A glutamate sat in the middle of the mostly helical site on this target, a phage tail assembly protein. The starting nanobody hydrogen-bonded to it through its CDR3 backbone and laid hydrophobic side chains around it, while CDR2 rested against a neighbouring patch. Nothing here was assayed: the structures and all effects on binding are a model's predictions.

Target sequence: MAKLPDYLKFNHETGHCDITLSRPLKIAGVDVSVLRMREPTVADQEIASDMGGSDAAREIQTFANLCEQAPDDIRRLPLKDYKRLQSAYISFLD

Starting nanobody: DVQLVESGGGLVQPGGSLRLSCAASGRTSDDDLYGWFRQAPGKAREFVVAITNVGPLKDAVSLEGRFTISRDNAKNTVYLQINSLRPEDTAVYYCASAQFFFLFGVTREGGYDYWGQGTLVTVSS

A model of the two together, with the target as the first chain:
């Protein structure tokens, strides 16, 4: 039985998850402490499957799309914070 | 390093159930990915199911929900409950783990760093 971590905040009305980062990420000169991931759809999975490239590249691009961020900004996340995005993604699939 | 030891395999009649255990030791973390794979005689090793710190990654499509993964962090142990066993489930079952992973790669053997020696499940007709 999994518990939702305290860094995830789901909004059931909008279908988004707010993900608190362990420390701010600087994006275009602005410190960002929260990323918002939208609920993945079947279309998102189809696009990811058709994308080509490595498993890593496809996942990073998928998270970038879901969070409306550039993939290079996702690549700059500490591994700890990248795992927070993974936890949000998995929690949508429950 | 991480050591994984599977147990709980054995001979079971069709329709029966088994619970496999994977005891992890060494440099483990609650954030580690754990997966179960199986290899039937003469076949390639195949992915069964995986679990993360936030819960299972379900694979109900291929196995009709007959395989359930769980973990007990206090015991540092991962379990695989196998229900409604069929002769085609006969295989050596392997536990595997990874400290860093990509979700889109969890069904591949290459996504895991550490492997147990396996436990044999035999389903007799």
């Amino acid at each position: 039985m999994a518990k939702l971590p305290d860094y995830l905040k789901f909004n059931h009305e909008t279908g988004h998850c707010d993900i608190t980062l362990s420390r701010p990420l600087k994006i275009a000169g602005v410190d960002v402490s929260v990323l918002r991931m939208r609920e993945p759809t079947v279309a998102d999975q189809e696009i990811a499957s058709d994308m080509g490239g490595s498993d890593a590249a496809r996942e990073i691009q998928t998270f970038a799309n879901l969070c409306e961020q550039a993939p290079d900004d996702i690549r700059r996340l500490p591994l700890k914070d990248y795992k927070r995005l993974q936890s949000a993604y998995i929690s949508f699939l429950d | 390093d991480v050591q994984l030891v599977e147990s709980g395999g054995g001979l079971v009649q069709p329709g029966g159930s088994l619970r496999l255990s994977c005891a992890a030791s060494g440099r483990t973390s609650d954030d580690d990915l754990y997966g179960w794979f199986r290899q039937a005689p003469g076949k390639a090793r195949e992915f069964v199911v995986a679990i993360t710190n936030v819960g299972p990654l379900k694979d109900a499509v291929s196995l009709e929900g007959r395989f359930t993964i769980s973990r007990d962090n206090a015991k540092n142990t991962v379990y695989l409950q196998i229900n409604s066993l069929r002769p085609e489930d006969t295989a050596v079952y392997y536990c595997a783990s990874a400290q860093f992973f990509f979700l889109f790669g969890v069904t591949r053997e290459g996504g895991y760093d550490y492997w147990g020696q396996g436990t044999l499940v035999t389903v007799s007709s």

Numbering runs sequentially along each chain, with no antibody scheme. Every substitution was in the binder, and each variant was compared with the template, meaning the best design up to that point.

The first variant changed asparagine 53 to lysine, phenylalanine 102 to leucine and leucine 103 to arginine. Asn53 had grazed target Tyr7 and Ser87, Phe102 had rested on Ala56, Glu59, Ile60 and Tyr82, and Leu103 had lain against Glu59, Gln86, Tyr89 and Ile90. In the prediction, this seemed to hurt binding badly. No reliable binding mode emerged, so there were no new contacts to read, though a charge in Leu103's partly hydrophobic niche was a plausible problem.

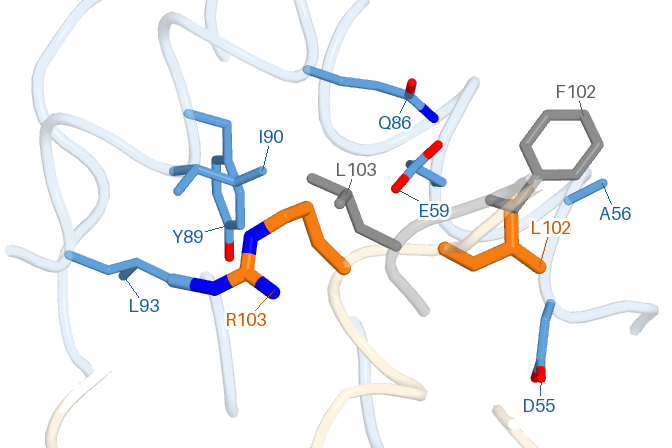
Leucine 103 to arginine and phenylalanine 102 to leucine, with old side chains gray, new ones orange, and target residues including Glu59, Tyr89 and Ile90 blue. Here and below, any dashes link polar atoms that lie close in one sampled model; only those that persist from model to model count as bonds in the text.

Next came leucine 57 to glutamate and phenylalanine 104 to isoleucine. Leu57 had touched target Ile90, while Phe104 had spanned Ala48, Asp55, Arg58, Glu59, Thr62 and Tyr89. The result was a far looser predicted binder than the template. Ile104 kept the backbone hydrogen bond to target Glu59 but lost Ala48, Thr62 and Tyr89, probably because it lacked the ring's reach. Glu57 only brushed target Ala2.

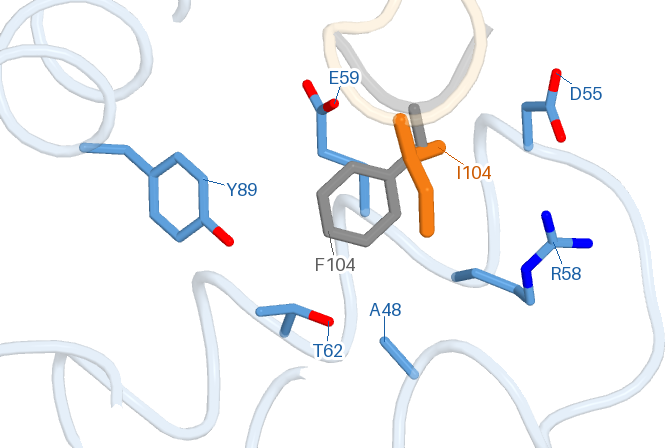
Phenylalanine 104 to isoleucine, among target Ala48, Arg58, Glu59, Thr62 and Tyr89.

Another variant combined leucine 57 to glycine, phenylalanine 100 to asparagine, phenylalanine 102 to valine and leucine 103 to histidine. Phe100 had covered target Leu79 and Tyr82, Phe102 the surface around Ile60, and both leucines Ile90. Binding was computed as likely much weaker. The nanobody could not be placed with confidence, perhaps because so much hydrophobic surface went at once.

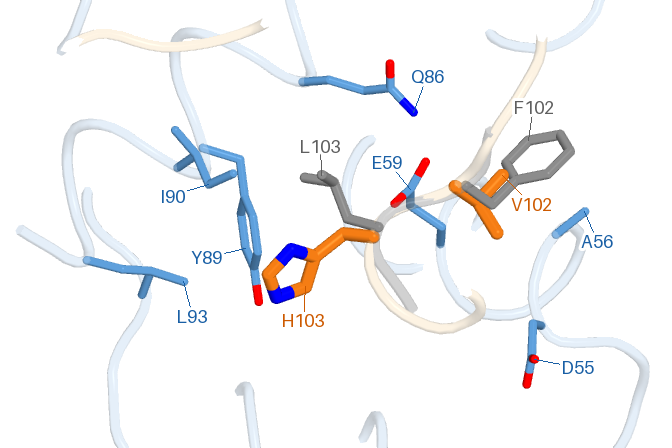
Leucine 103 to histidine and phenylalanine 102 to valine, near target Ala56, Glu59, Gln86 and Ile90.

Valine 54 to leucine was paired with glutamine 99 to asparagine. Val54 had contacted target Pro5, Ser87 and Ile90, and Gln99 had made a backbone hydrogen bond with Lys83. This appeared to help modelled binding, and the variant became the template. Leu54 kept target Ser87 and Ile90, Asn99 gave up the hydrogen bond, and binder Phe100 settled against target Lys83. That packing may have helped, but the contacts did not clearly explain the gain.

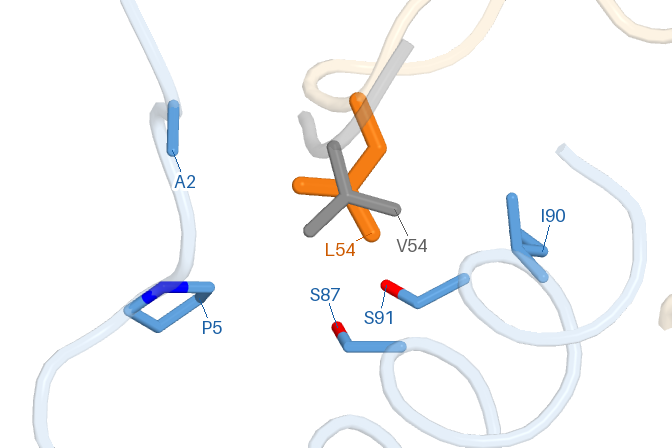
Valine 54 to leucine, beside target Pro5, Ser87 and Ile90.

Then asparagine 99 to glutamine came with phenylalanine 104 to arginine and glutamate 109 to alanine. Asn99 had skimmed target Lys83, Phe104 had reached Ala48, Thr62 and Tyr89, and Glu109 had had no lasting contact. This binder was predicted to be far looser than the template. Gln99 regained its hydrogen bond, but Arg104 held only target Asp55 and Arg58 and lost the backbone bond to Glu59. A charged side chain probably suited the ring's pocket poorly.

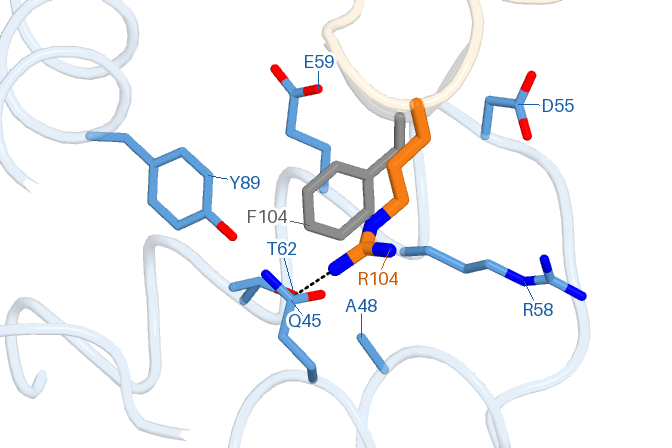
Phenylalanine 104 to arginine, with target Ala48, Asp55, Arg58, Glu59 and Tyr89.

A further variant took phenylalanine 100 to methionine, phenylalanine 104 to isoleucine and arginine 108 to tyrosine. Phe100 had lain on target Leu79, Tyr82 and Lys83, Phe104 had filled its pocket, and Arg108 had formed a salt bridge with Asp55. The model made much weaker binding likely. Met100 lost target Lys83, Ile104 again fell short of Ala48, Thr62 and Tyr89, and neutral Tyr108 could not keep the salt bridge. Any of these losses could have contributed.

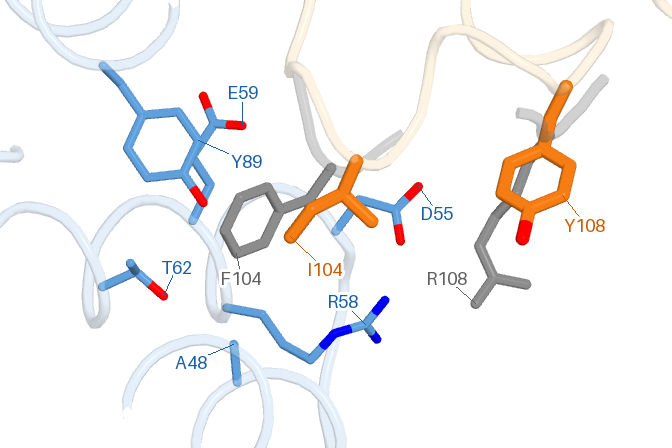
Phenylalanine 104 to isoleucine and arginine 108 to tyrosine, near target Asp55, Arg58, Glu59 and Thr62.

Aspartate 31 to tyrosine, phenylalanine 102 to tyrosine, leucine 103 to lysine and arginine 108 to lysine went in together. Asp31 had grazed target Lys83, Phe102 had reached Ile60, Leu103 had lain by Tyr89 and Ile90, and Arg108 had paired with Asp55. Predicted binding seemed to suffer greatly. Lys108 preserved the salt bridge, but Tyr31 made no steady contact, Tyr102 traded target Ile60 for Asp55, and Lys103 retained only its backbone bond. As with arginine, a charge at 103 looked like a poor substitute for hydrophobic packing.

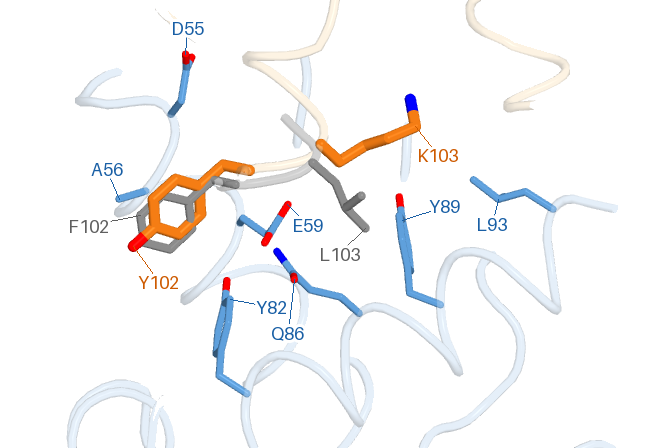
Phenylalanine 102 to tyrosine and leucine 103 to lysine, with target Asp55, Glu59, Tyr82 and Tyr89.

The next set was leucine 57 to methionine, phenylalanine 100 to leucine and phenylalanine 104 to leucine. These positions had touched target Ile90, the Leu79 patch and the Thr62 pocket, respectively. The resulting nanobody was modelled as a much looser binder. Met57 still reached target Ile90, but Leu100 had no stable contact and Leu104 kept only Arg58 and Glu59. Hydrophobicity alone apparently could not replace the broad rings.

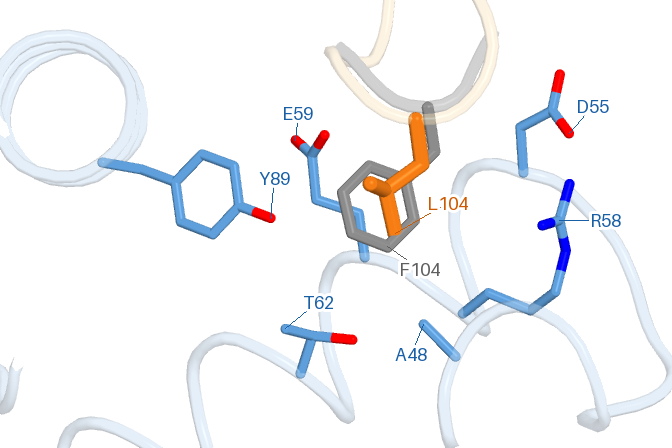
Phenylalanine 104 to leucine, among target Ala48, Arg58, Glu59, Thr62 and Tyr89.

Tyrosine 34 to phenylalanine was combined with threonine 52 to valine and alanine 98 to serine. Thr52 had only brushed target Ile90 in this template, and the others had made no steady contact. Binding was computed as likely tighter, and all three were carried forward. Val52 packed against target Ile90, as might be expected when a methyl replaces a hydroxyl beside an aliphatic residue, while Phe34 and Ser98 stayed off the target. Binder Leu54 moved from target Ile90 to Lys83 and Gln86, binder Pro56 met Pro5, and binder Leu103 lost some packing, so Val52 could not take sole credit.

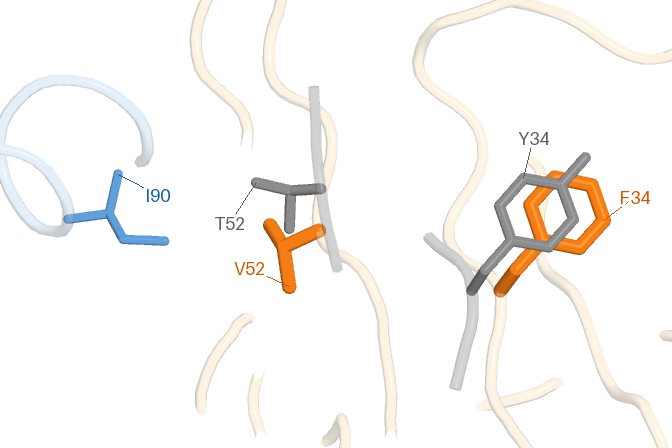
Threonine 52 to valine and tyrosine 34 to phenylalanine, with target Ile90.

Leucine 54 to phenylalanine and leucine 103 to alanine followed. Both leucines had contacted target Gln86, and Leu54 also Lys83. The pair appeared to damage predicted binding severely. Phe54 sat on target Ser87 and Ile90, while binder Leu57 and Asp59 lost their contacts in that area, suggesting that the ring displaced them. Ala103 kept the backbone bond but was presumably too short to pack.

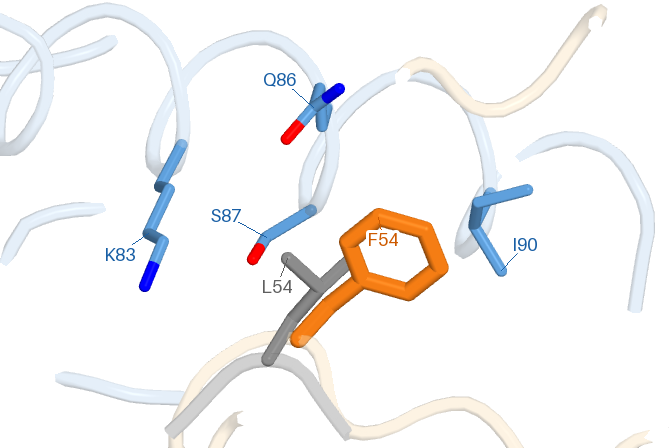
Leucine 54 to phenylalanine, beside target Lys83, Gln86, Ser87 and Ile90.

Another variant carried asparagine 53 to aspartate, proline 56 to glycine, asparagine 99 to glutamine and glycine 111 to alanine. Pro56 had rested on target Pro5 and Asn99 had skimmed Lys83, while the others had had no regular partner. This gave a tighter predicted binder, which became the template. Of the new residues only Gln99 engaged the target, restoring the backbone bond with Lys83. Binder Asp31 now packed against that lysine, and binder Leu54 left it, gaining target Ile90 and a backbone hydrogen bond with Ser87. Glycine may have let CDR2 settle differently, though no variant tested it alone.

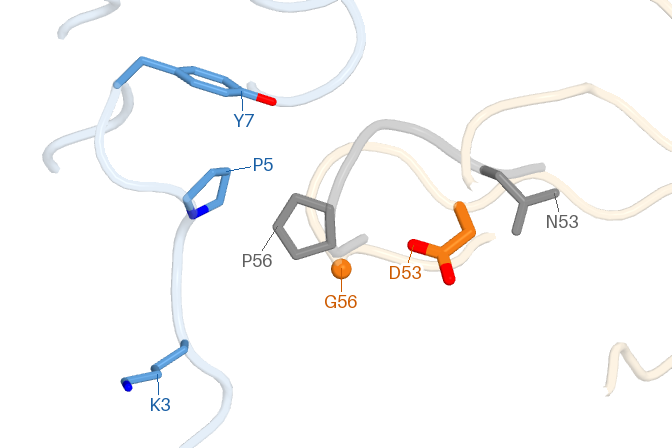
Proline 56 to glycine and asparagine 53 to aspartate, near target Lys3, Pro5 and Tyr7.

Phenylalanine 101 to histidine came with phenylalanine 102 to methionine. Phe101 had made a backbone hydrogen bond with target Gln86, and Phe102 had covered Ala56, Glu59, Ile60 and Tyr82. Much looser binding than the template's was expected. His101 kept its bond, but Met102 lost target Ile60 and binder Gln99 lost its bond to Lys83. A flexible chain probably filled the space at 102 less well than a flat ring.

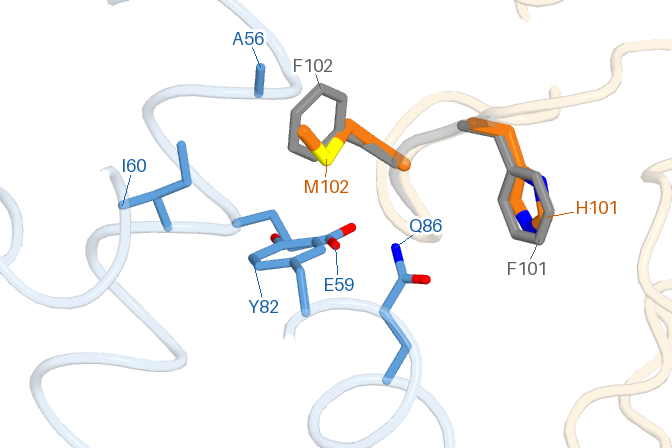
Phenylalanine 102 to methionine and phenylalanine 101 to histidine, with target Ala56, Ile60, Tyr82 and Gln86.

The same residues, with the same starting contacts, were then changed differently: phenylalanine 101 to tryptophan and phenylalanine 102 to tyrosine. In the model this seemed to hurt binding. Tyr102 kept the old contacts and Trp101 added packing on target Gln86, but binder Leu54 lost its Ser87 bond and Ile90 contact, and binder Gln99 its Lys83 bond. The extra bulk may have nudged neighbouring parts of the interface out of place.

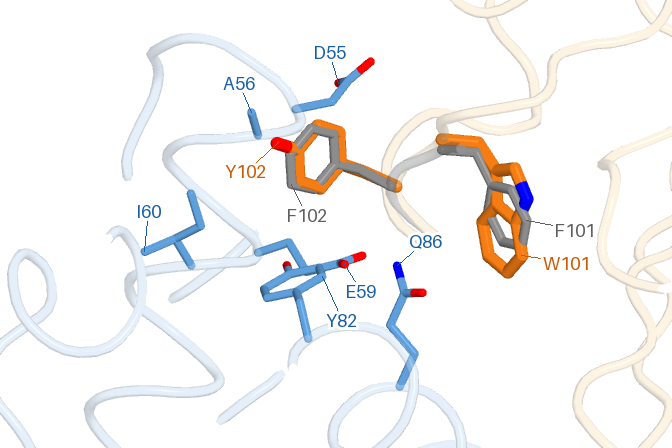
Phenylalanine 102 to tyrosine and phenylalanine 101 to tryptophan, with target Glu59, Ile60, Tyr82 and Gln86.

In CDR2, leucine 54 to serine was paired with glycine 55 to leucine. Leu54 had lain along target Gln86, Ser87 and Ile90, and Gly55 had lightly touched Pro5 and Tyr7. The outcome was a looser predicted binder than the template. Leu55 reached target Ser87, but Ser54 made no lasting contact and binder Leu57 came away from target Leu4, Pro5 and Ser91. A leucine one position along apparently could not do the same job.

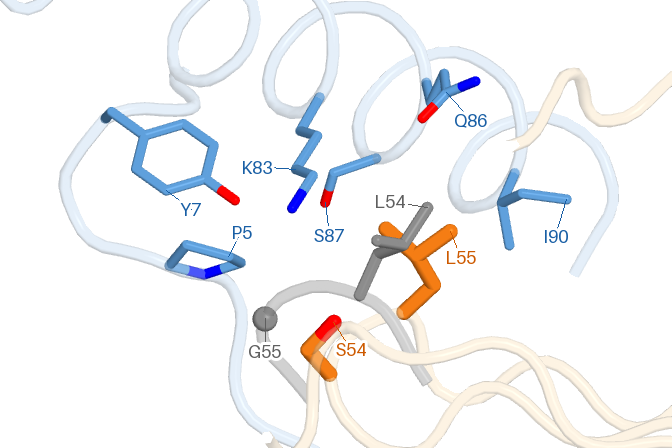
Leucine 54 to serine and glycine 55 to leucine, near target Pro5, Gln86, Ser87 and Ile90.

Leucine 54 to arginine, leucine 57 to proline and phenylalanine 104 to histidine were tried together. Leu54 had lain around target Ser87, Leu57 on Leu4, Pro5, Ser87 and Ser91, and Phe104 in the Thr62 pocket. Computed binding was likely far weaker. Arg54 and Pro57 all but left the target. His104 added a hydrogen bond to target Glu59 yet lost Ala48, Arg58, Thor62 and Tyr89, suggesting that the polar gain could not repay the packing lost across both loops.

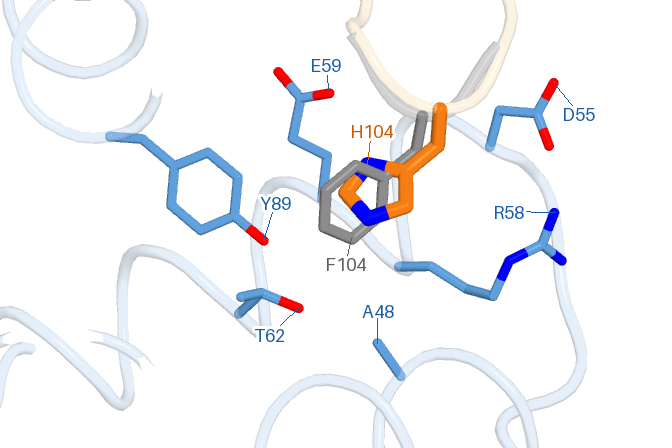
Phenylalanine 104 to histidine, among target Ala48, Asp55, Glu59, Thr62 and Tyr89.

Leucine 57 to tyrosine came with leucine 103 to isoleucine and phenylalanine 104 to tryptophan. Leu57 had bridged the target's N-terminal loop and the Ser87 helix, Leu103 had touched Gln86 and Ile90, and Phe104 had occupied its pocket. These seemed to cost a great deal of predicted affinity. Ile103 kept its contacts and Trp104 lost only target Tyr89, whereas Tyr57 had no steady partner. The loss in CDR2 was a plausible cause, though a poor fit of either CDR3 side chain could not be excluded.

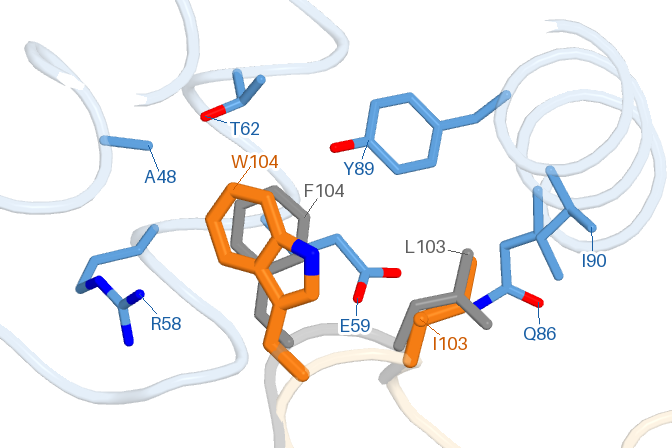
Phenylalanine 104 to tryptophan and leucine 103 to isoleucine, with target Glu59, Thr62, Tyr89 and Ile90.

The best design overall was the template that introduced Gly56, and it was predicted to bind far better than the start, with a confidently modelled interface. It carried tyrosine 34 to phenylalanine, threonine 52 to valine, asparagine 53 to aspartate, valine 54 to leucine, proline 56 to glycine, alanine 98 to serine and glycine 111 to alanine. Position 99 had returned to glutamine.

Final sequence: DVQLVESGGGLVQPGGSLRLSCAASGRTSDDDLFGWFRQAPGKAREFVVAIVDLGGLKDAVSLEGRFTISRDNAKNTVYLQINSLRPEDTAVYYCASSQFFFLFGVTREGAYDYWGQGTLVTVSS

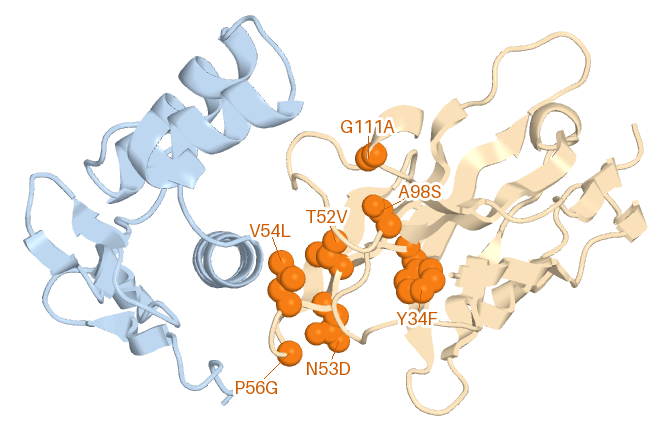
The whole final complex, with the target pale blue, the binder pale orange and side chains that differ from the start as orange spheres.

For this target, the predictions favored an intact hydrophobic CDR3: Phe100 on target Leu79 and Tyr82, Phe102 against Ala56, Glu59, Ile60 and Tyr82, Leu103 on Gln86 and Ile90, and Phe104 reaching Ala48, Thr62 and Tyr89. Backbone hydrogen bonds tied binder positions 103 and 104 to target Glu59, 101 to Gln86 and 99 to Lys83. Salt bridges flanked this core, from binder Arg108 to target Asp55 and from binder Asp31 to target Lys83. In CDR2 the predictions favored aliphatic side chains, with Leu54 and Leu57 covering the target helix around Ser87 and the nearby N-terminal loop.

They disfavored variants that put a charge at binder positions 54, 57, 103 or 104, shrank the CDR3 phenylalanines, or brought larger rings into either loop. Substitutions always came in groups, so these preferences remain inferences, but every predicted gain came from modest changes that left residues 100 to 104 alone.